# Editing a nanobody against a Saprospirales cupin

The surface that this nanobody covers on its target, a cupin from Saprospirales, is made largely of loops. It brings together the target's N-terminal stretch, parts of the strands that follow it and a segment near the C-terminus, and it offers a mixture of charged side chains, nonpolar patches and exposed backbone.

Target sequence: MHDTIKPTKAYWIDTETPWEPVAEGLDRQIMGFDDKIMLVKARFKTGAVGQLHKHYHSQVTYVESGEFEMTIGDDVRIIRKGDSYYIPPHEIHGCICRSPGILIDVFSPAREDFLGHEQLNLESWPAK

Starting nanobody: EVQLVESGGGLVQAGGSLRLSCVASGITIDREILAWYRQPPGNERDWVATIGPHKTKYADSVKGRFTVSRDNAKNTLYLQMNSLEPEDTATYYCWDLVDPIWGQGTLVTVSS

Modelled complex:
């Protein structure tokens, strides 16, 4: 039997969903998932840093609000409300918040490391 | 109907210990992704810890002092709180990340 993540309820209400600190001036709100997909809101204060890192999960991010200096690989760009970006598996990325805002991150597969879970072994997903 | 009922709160002197319980019904806590949160008076809820099937994560402010565990036979989540400080004063809630509901909370007051 594979050790998978149980699907969440369908609806996630912003004001009822708690925030978890990630770093100084940065917290997140996990807002629905199963083993194949996860939505997270990342909330930044000015100057907060999304530390450079990589992960095997594919990521698409929509900028709900604020302004960010985004680094993906060697490409540095200013990203603002309404913009989006894609992070392929294993791509180094990070950001610096230029004005307070929220990034809406979608991961596939789910970020099991946020959930106290061992790495997912999904047949259709890339290896580490 | 999924329900989470917290208990075990009370008044304790700084340096003391308390164990909080969260009894679940309508779900099985075995391997469930659960969390403890706390709401200090007049403040927003703060994350305390998350327990998943394999690992437990703790907020820096409680690391080394608080321990989360579960008793699957009693369908109960525990928060063991040691070396309590006045800053730990809050209403403590358990939270199910899979079936997101809040219990009513249990009040912990740490006096100096």

All structures shown here, and all gains, losses and ties in binding, are estimated by computation rather than measured. Residues are numbered sequentially along each chain, not by an antibody scheme.

In the starting model, the binder's CDR1 reaches target Asp3, Lys6, Phe33 and Leu115, while CDR2 lies along target residues 114 to 118 and also meets target Glu20. CDR3 touches target Lys6, Lys9, Trp12 and Pro18, and the framework covers target Pro18, Glu20 and Pro21. Each mutant is made from the best design so far, called the incumbent, and is compared with it.

## Mutant 1: Glu32 to Tyr and Asp99 to Trp

In silico, affinity declines relative to the incumbent when Glu32 changes to Tyr and Asp99 to Trp. In the starting design, these acids form salt bridges with target Lys6 and Lys9, respectively. The mutant cannot be placed reliably on the target, so its contacts are unknown. Replacing the lysines' charge partners with bulky neutral rings is a plausible cause, though neither edit can be blamed alone. The starting design stays.

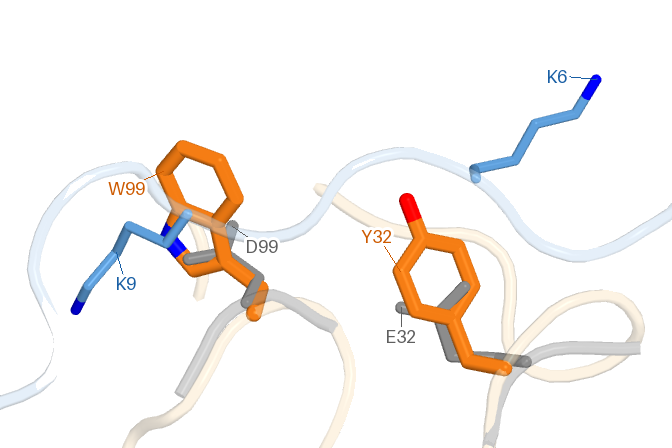
Glu32 to Tyr and Asp99 to Trp beside target Lys6 and Lys9, with old side chains in gray, new ones in orange and target residues in blue. Throughout, dashed lines are the polar contacts of just the one model drawn; the discussion ignores those that don't recur across predictions.

## Mutant 2: Arg31 to Lys

For predicted binding, Arg31 to Lys is inconsequential. Arg31 forms a salt bridge with target Asp3, whereas the lysine finds no lasting partner. Binder Lys57 also loses its hydrogen bond to the backbone of target Phe114. Both interactions therefore seem dispensable, and the edit is not kept.

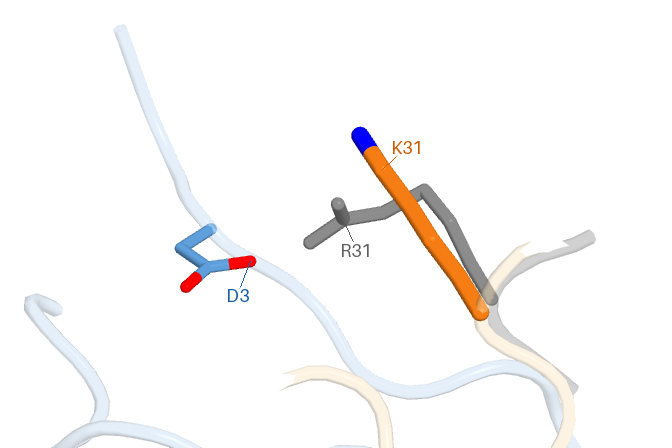
Arg31 to Lys, shown with target Asp3.

## Mutant 3: Asp30 to Ser and Ile33 to Val

With Asp30 to Ser and Ile33 to Val, computed affinity is maintained. Neither residue at binder position 30 engages the target steadily. Ile33 rests against target Phe33 and Leu115, while valine, one carbon smaller, reaches only Leu115. Binder His54 also gives up a hydrogen bond to the backbone of target Glu118. The reduced packing appears sufficient, but the incumbent stays.

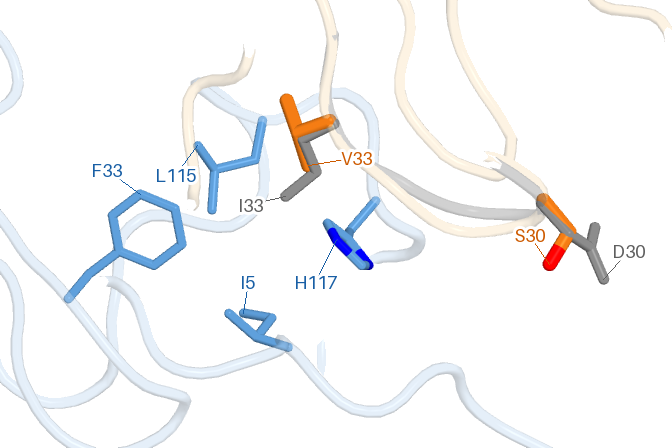
Asp30 to Ser and Ile33 to Val, with target Ile5, Phe33, Leu115 and His117.

## Mutant 4: Trp95 to Lys

Trp95 to Lys appears to impair predicted binding severely. The tryptophan, in CDR3, lies against target Pro18, which binder Tyr37 and Trp102 also contact. The mutant has no dependable bound structure. Aromatic faces pair well with proline rings, so a flexible, charged lysine probably leaves a gap in this nonpolar cluster. Trp95 is retained.

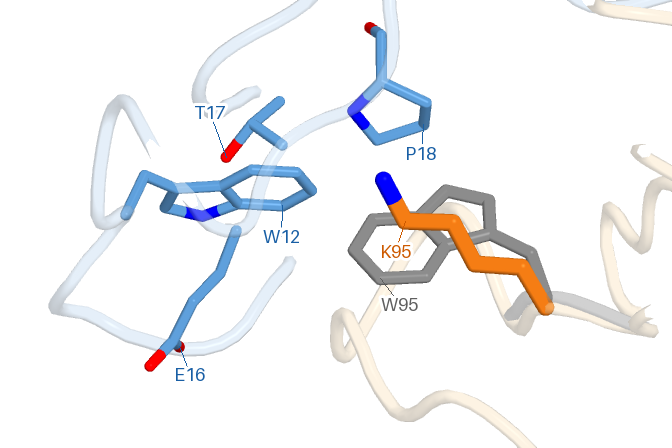
Trp95 to Lys, overlaid on the incumbent's pose, with target Trp12, Glu16, Thr17 and Pro18.

## Mutant 5: Arg31 to Lys and Gly52 to Ser

In silico, the mutant combining Arg31 to Lys with Gly52 to Ser is on par with the incumbent. The salt bridge to target Asp3 disappears again. Gly52 only grazes target Leu115 and Gly116, whereas serine sits against Gly116 and hydrogen bonds to its backbone.

Elsewhere, binder Leu97 gains contact with target Ile30 and Phe33. In exchange, binder Ile33 leaves target Phe33, binder Pro53 leaves target His117, and binder His54 loses its bond to the target Glu118 backbone. The gains and losses may cancel, and neither edit is carried forward.

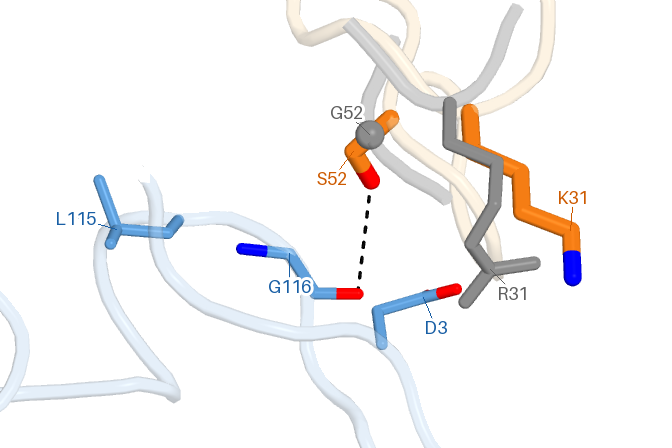
Arg31 to Lys and Gly52 to Ser, with target Asp3, Leu115 and Gly116.

## Mutant 6: Lys55 to Tyr

For binding to the target, Lys55 to Tyr is predicted to be harmful. Lys55 lies against target Gly116, and their backbones share a hydrogen bond. Tyrosine could in principle make the same bond, and the mutant's placement is too uncertain to show what changes, so the contacts do not explain the loss. Lys55 stays.

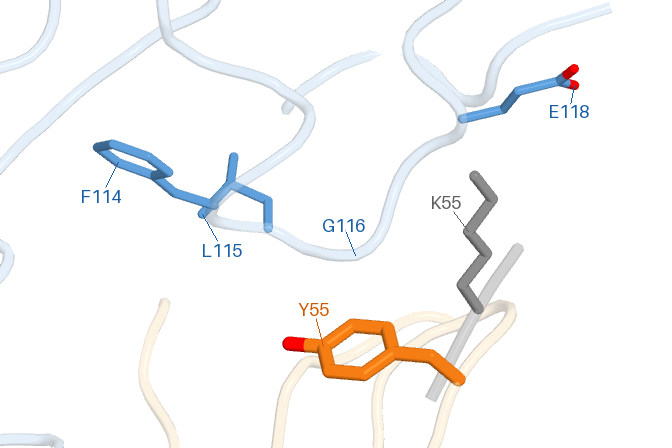
Lys55 to Tyr, with target Phe114, Leu115, Gly116 and Glu118.

## Mutant 7: Gly52 to Ser and Lys57 to Tyr

With Gly52 to Ser and Lys57 to Tyr, modelled affinity decreases sharply. In the incumbent, Gly52 makes little contact, while Lys57 pairs with target Glu20 and bonds to the target Phe114 backbone, despite the like charge of target Arg28 nearby. No trustworthy complex emerges for the mutant. Because Ser52 is tolerated in mutant 5, suspicion falls on the lost positive charge at position 57, although that edit is not tested alone. Both edits are discarded.

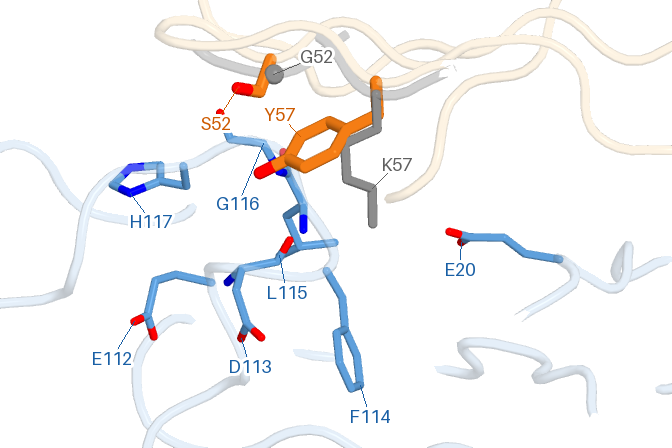
Gly52 to Ser and Lys57 to Tyr, overlaid on the incumbent's pose, with target Glu20 and Glu112 through His117.

## Mutant 8: Lys57 to Arg and Pro100 to Gln

Together, Lys57 to Arg and Pro100 to Gln appear to improve modelled binding. Arginine preserves the salt bridge with target Glu20 and remains near target Arg28, but drops the bond to target Phe114. Pro100 rests on target Lys9 and Trp12. Glutamine keeps the Trp12 contact and hydrogen bonds to the backbone of target Tyr11, which a proline side chain cannot do.

Binder Leu97 now meets target Trp12 and Phe33, and binder Asp99 trades packing against target Lys9 for a hydrogen bond from its own backbone. Binder Ile33 loses target Phe33, and binder His54 loses its bond to target Glu118. A better seated CDR3 may explain the gain, but either edit could contribute. This mutant becomes the incumbent.

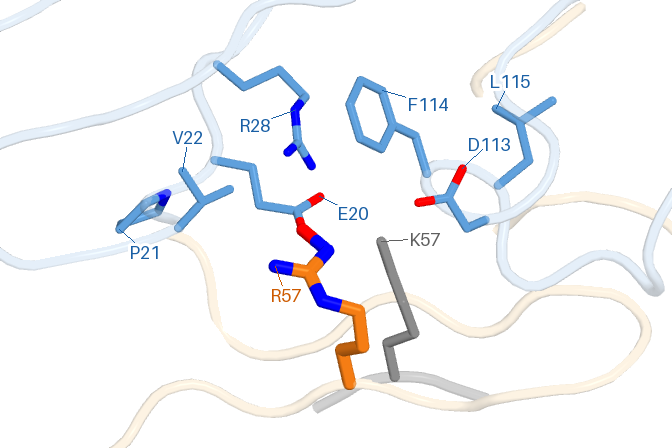
Lys57 to Arg, with target Glu20, Pro21, Val22, Arg28 and Asp113 through Leu115.

## Mutant 9: Ile33 to Val and His54 to Lys

In silico, Ile33 to Val with His54 to Lys improves affinity over the incumbent. Valine holds the contact that isoleucine makes with target Leu115. Lysine keeps histidine's backbone bond to target Gly116 and its packing against target His117, and extends to target Glu118. Binder Pro53 also settles against target Gly116, while binder Arg57 gains packing against target Glu20 and a bond to the target Pro21 backbone. The benefit may come from a closer fit of CDR2 as a whole. Both edits are carried forward.

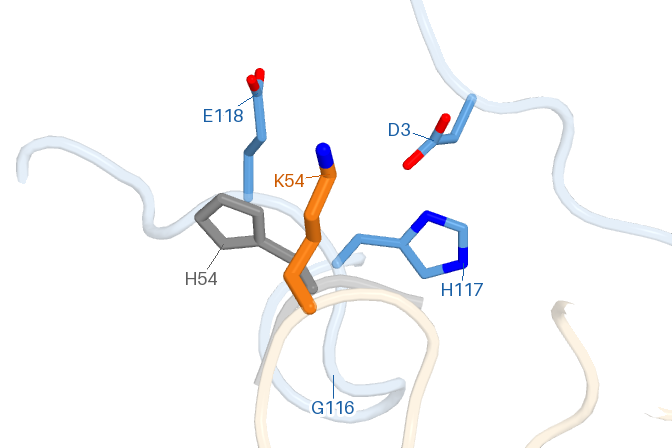
His54 to Lys, with target Asp3, Gly116, His117 and Glu118.

## Mutant 10: Asp99 to Leu and Gln100 to Glu

For predicted binding, Asp99 to Leu with Gln100 to Glu is very harmful. In the incumbent, the Asp99 backbone bonds to target Lys9, and Gln100 engages the target's Tyr11 backbone and Trp12. The mutant's own contacts cannot be assigned with confidence. Leucine removes a negative charge near a target lysine, and glutamate lacks the amide with which glutamine can donate a hydrogen bond. Either could matter, and both edits are rejected.

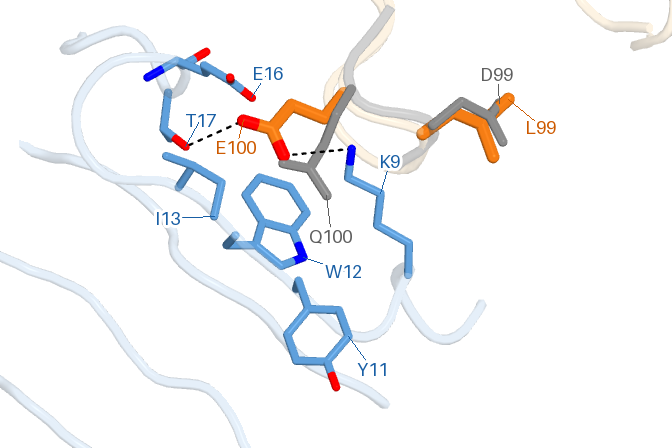
Asp99 to Leu and Gln100 to Glu, with target Lys9, Tyr11, Trp12, Ile13, Glu16 and Thr17.

## Mutant 11: Val98 to Phe and Asp99 to Glu

With Val98 to Phe and Asp99 to Glu, computed affinity increases. Valine merely brushes target Pro7, Thr8, Lys9 and Phe33, whereas the larger ring packs against target Lys6 and Phe33. Glutamate keeps the backbone bond to target Lys9 and adds a salt bridge with it. Binder Arg31 meanwhile switches from target Asp3 to the backbone of target Thr4. Greater reach at either edited position could account for the gain, and this mutant becomes the incumbent.

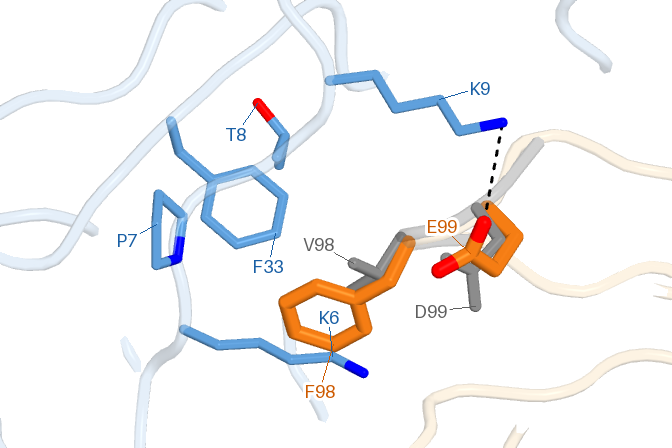
Val98 to Phe and Asp99 to Glu, with target Lys6 through Lys9 and Phe33.

## Mutant 12: Pro53 to Ser and Lys54 to Arg

Pro53 to Ser with Lys54 to Arg appears to impair predicted binding. Proline's packing against target Gly116 and His117 gives way to a hydrogen bond from serine to His117. Arginine retains the backbone bond to target Gly116 but shifts its packing from target His117 to Glu118, and binder Arg31 releases target Thr4. Losing proline may loosen the loop, although the two edits are not separated. The incumbent stays.

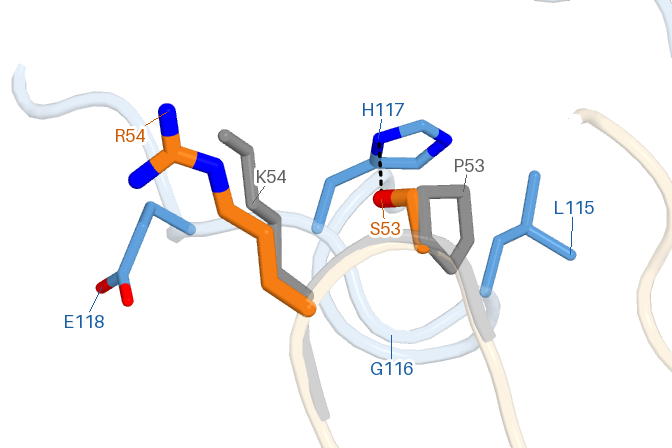
Pro53 to Ser and Lys54 to Arg, with target Leu115 through Glu118.

## Mutant 13: Phe98 to Leu and Gln100 to Pro

In silico, Phe98 to Leu with Gln100 to Pro brings a steep decline in affinity. Leucine still touches target Lys6 and Phe33, and adds contact with target Thr8 and a backbone bond to target Lys9. Proline rests on target Lys9 and Trp12 but forfeits glutamine's bond to target Tyr11. Binder Trp95 gains target Trp12, while binder Glu99 loses its salt bridge and binder Arg31 its bond to target Thr4.

With contacts both gained and lost, the size of the decline is not readily explained. The aromatic ring and the polar links of CDR3 may be worth more than what replaces them. Neither edit is kept.

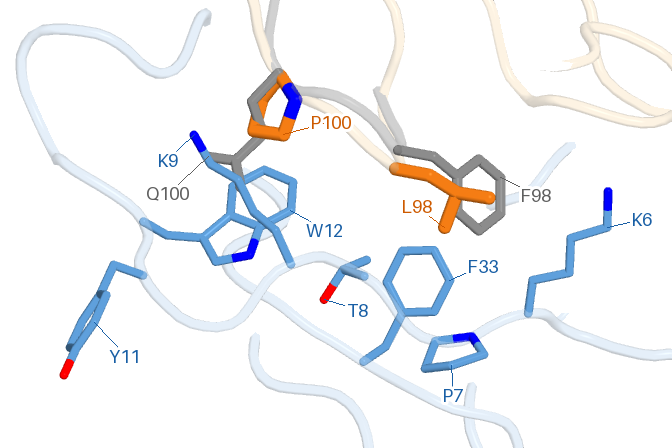
Phe98 to Leu and Gln100 to Pro, with target Lys6 through Lys9, Tyr11, Trp12 and Phe33.

## Mutant 14: Arg31 to Ser

For modelled binding, Arg31 to Ser makes little difference. The hydrogen bond to the target Thr4 backbone disappears, serine only skims target Lys6, and binder Phe98 picks up target Thr8. This suggests that losing the Thr4 bond is not what hurts mutants 12 and 13. The incumbent keeps Arg31.

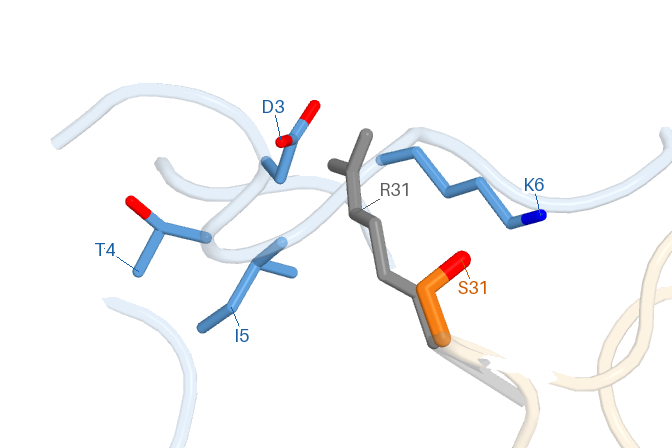
Arg31 to Ser, with target Asp3 through Lys6.

## Mutant 15: Pro53 to Ile and Lys54 to Leu

With Pro53 to Ile and Lys54 to Leu, predicted affinity decreases. Isoleucine touches target His117 but lacks proline's contact with target Gly116. Leucine preserves lysine's contacts and adds target Glu118, while binder Arg31 again releases target Thr4. As in mutant 12, the loss accompanies removal of proline, which hints that its rigid ring suits this loop, but position 54 changes both times. The edits are dropped.

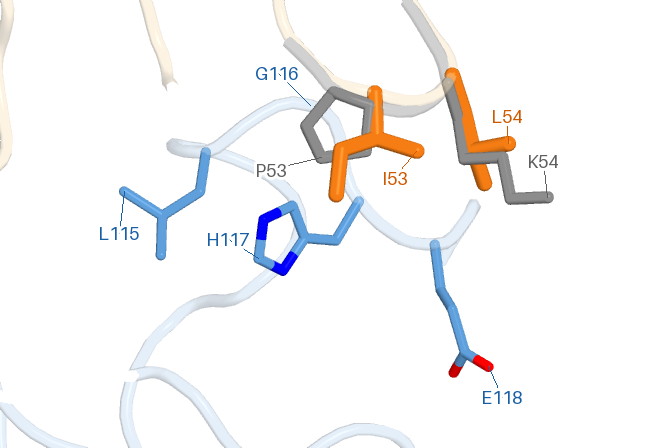
Pro53 to Ile and Lys54 to Leu, with target Leu115 through Glu118.

## Mutant 16: Val33 to Ala and Lys54 to Leu

Val33 to Ala with Lys54 to Leu appears to impair computed binding greatly. Valine packs against target Leu115, which alanine scarcely reaches. Leu54 contacts target Gly116, His117 and Glu118 as in mutant 15, and binder Arg31 loses the same bond. A gap beside target Leu115 is a likely cause, though a cost from Leu54 cannot be excluded. The incumbent is unchanged.

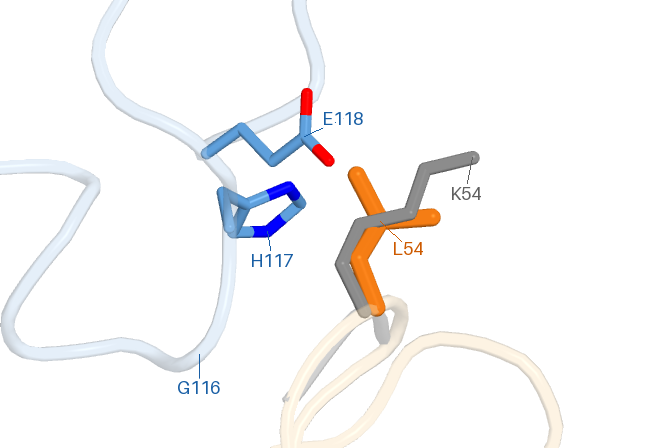
Lys54 to Leu, with target Gly116, His117 and Glu118.

## Mutant 17: Lys54 to His

In silico, the affinity of the Lys54 to His mutant is on par with the incumbent's. Both residues bond through their backbone to target Gly116 and lie against target His117. Since this reversal costs nothing evident, the gain in mutant 9 may owe more to Val33, although CDR3 has changed in between and valine brings no gain in mutant 3. Lys54 stays.

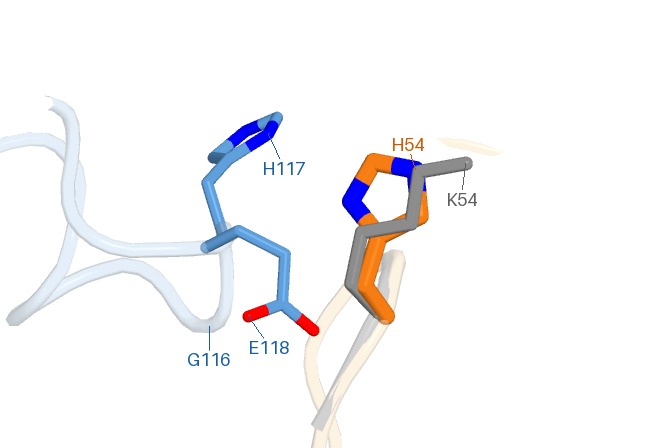
Lys54 to His, with target Gly116, His117 and Glu118.

## Mutant 18: Phe98 to Tyr

For binding to the target, Phe98 to Tyr is predicted to be beneficial. Tyrosine keeps the ring's contacts with target Lys6 and Phe33 and extends them to target Pro7 and Thr8. No hydrogen bond is seen for the added hydroxyl, so broader packing along the target's N-terminal loop is the likelier explanation. The edit is kept.

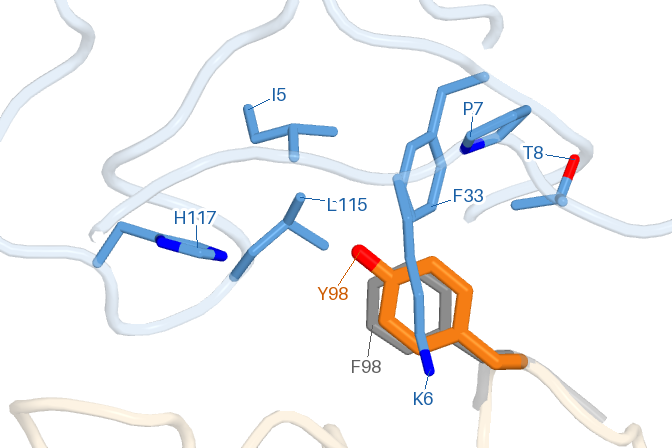
Phe98 to Tyr, with target Ile5 through Thr8, Phe33, Leu115 and His117.

## The resulting design

Mutant 18 is the best design overall and is predicted to bind far better than the starting nanobody. Its net edits are Ile33 to Val, His54 to Lys, Lys57 to Arg, Val98 to Tyr, Asp99 to Glu and Pro100 to Gln.

Final nanobody: EVQLVESGGGLVQAGGSLRLSCVASGITIDREVLAWYRQPPGNERDWVATIGPKKTRYADSVKGRFTVSRDNAKNTLYLQMNSLEPEDTATYYCWDLYEQIWGQGTLVTVSS

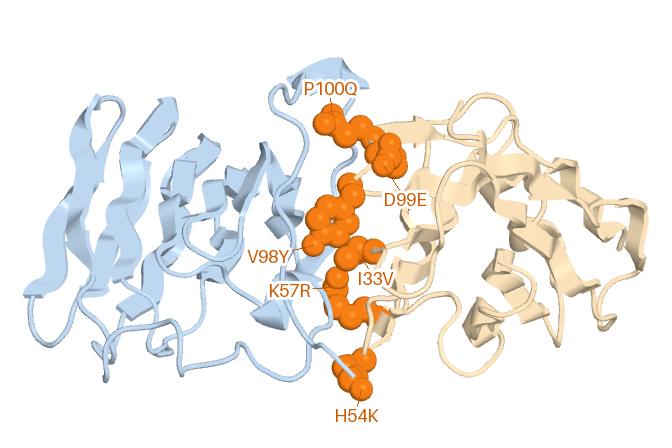
The whole final complex, with the target in pale blue, the binder in pale orange and the side chains that differ from the start as orange spheres.

## What this target wants from a binder

In CDR3, the predictions favor an aromatic ring at position 98, with tyrosine the best tried, against target Lys6 through Thr8 and Phe33. They also favor designs with glutamate at 99 to pair with target Lys9 and glutamine at 100 to bond to the target Tyr11 backbone, though these edits are only tested alongside others. Binder Trp95 joins Tyr37 and Trp102 around target Pro18, and binder Leu97 covers target Trp12, Ile30 and Phe33.

In CDR1 and CDR2, the favored designs have an acid at 32 for target Lys6, a branched nonpolar residue at 33 for target Leu115 and a positive charge at 57 for target Glu20. They keep proline at 53 and lysine at 55, with the backbones of positions 54 and 55 bonded to target Gly116. Position 54 accepts histidine or lysine, and position 31 tolerates arginine, lysine or serine.

The predictions argue most directly against lysine at 95 and tyrosine at 55. On the less certain evidence of paired edits, they also discourage removing the charges at 32, 57 and 99, shrinking 33 to alanine, replacing Pro53, placing leucine at 54 or 98, and exchanging Gln100 for glutamate or proline.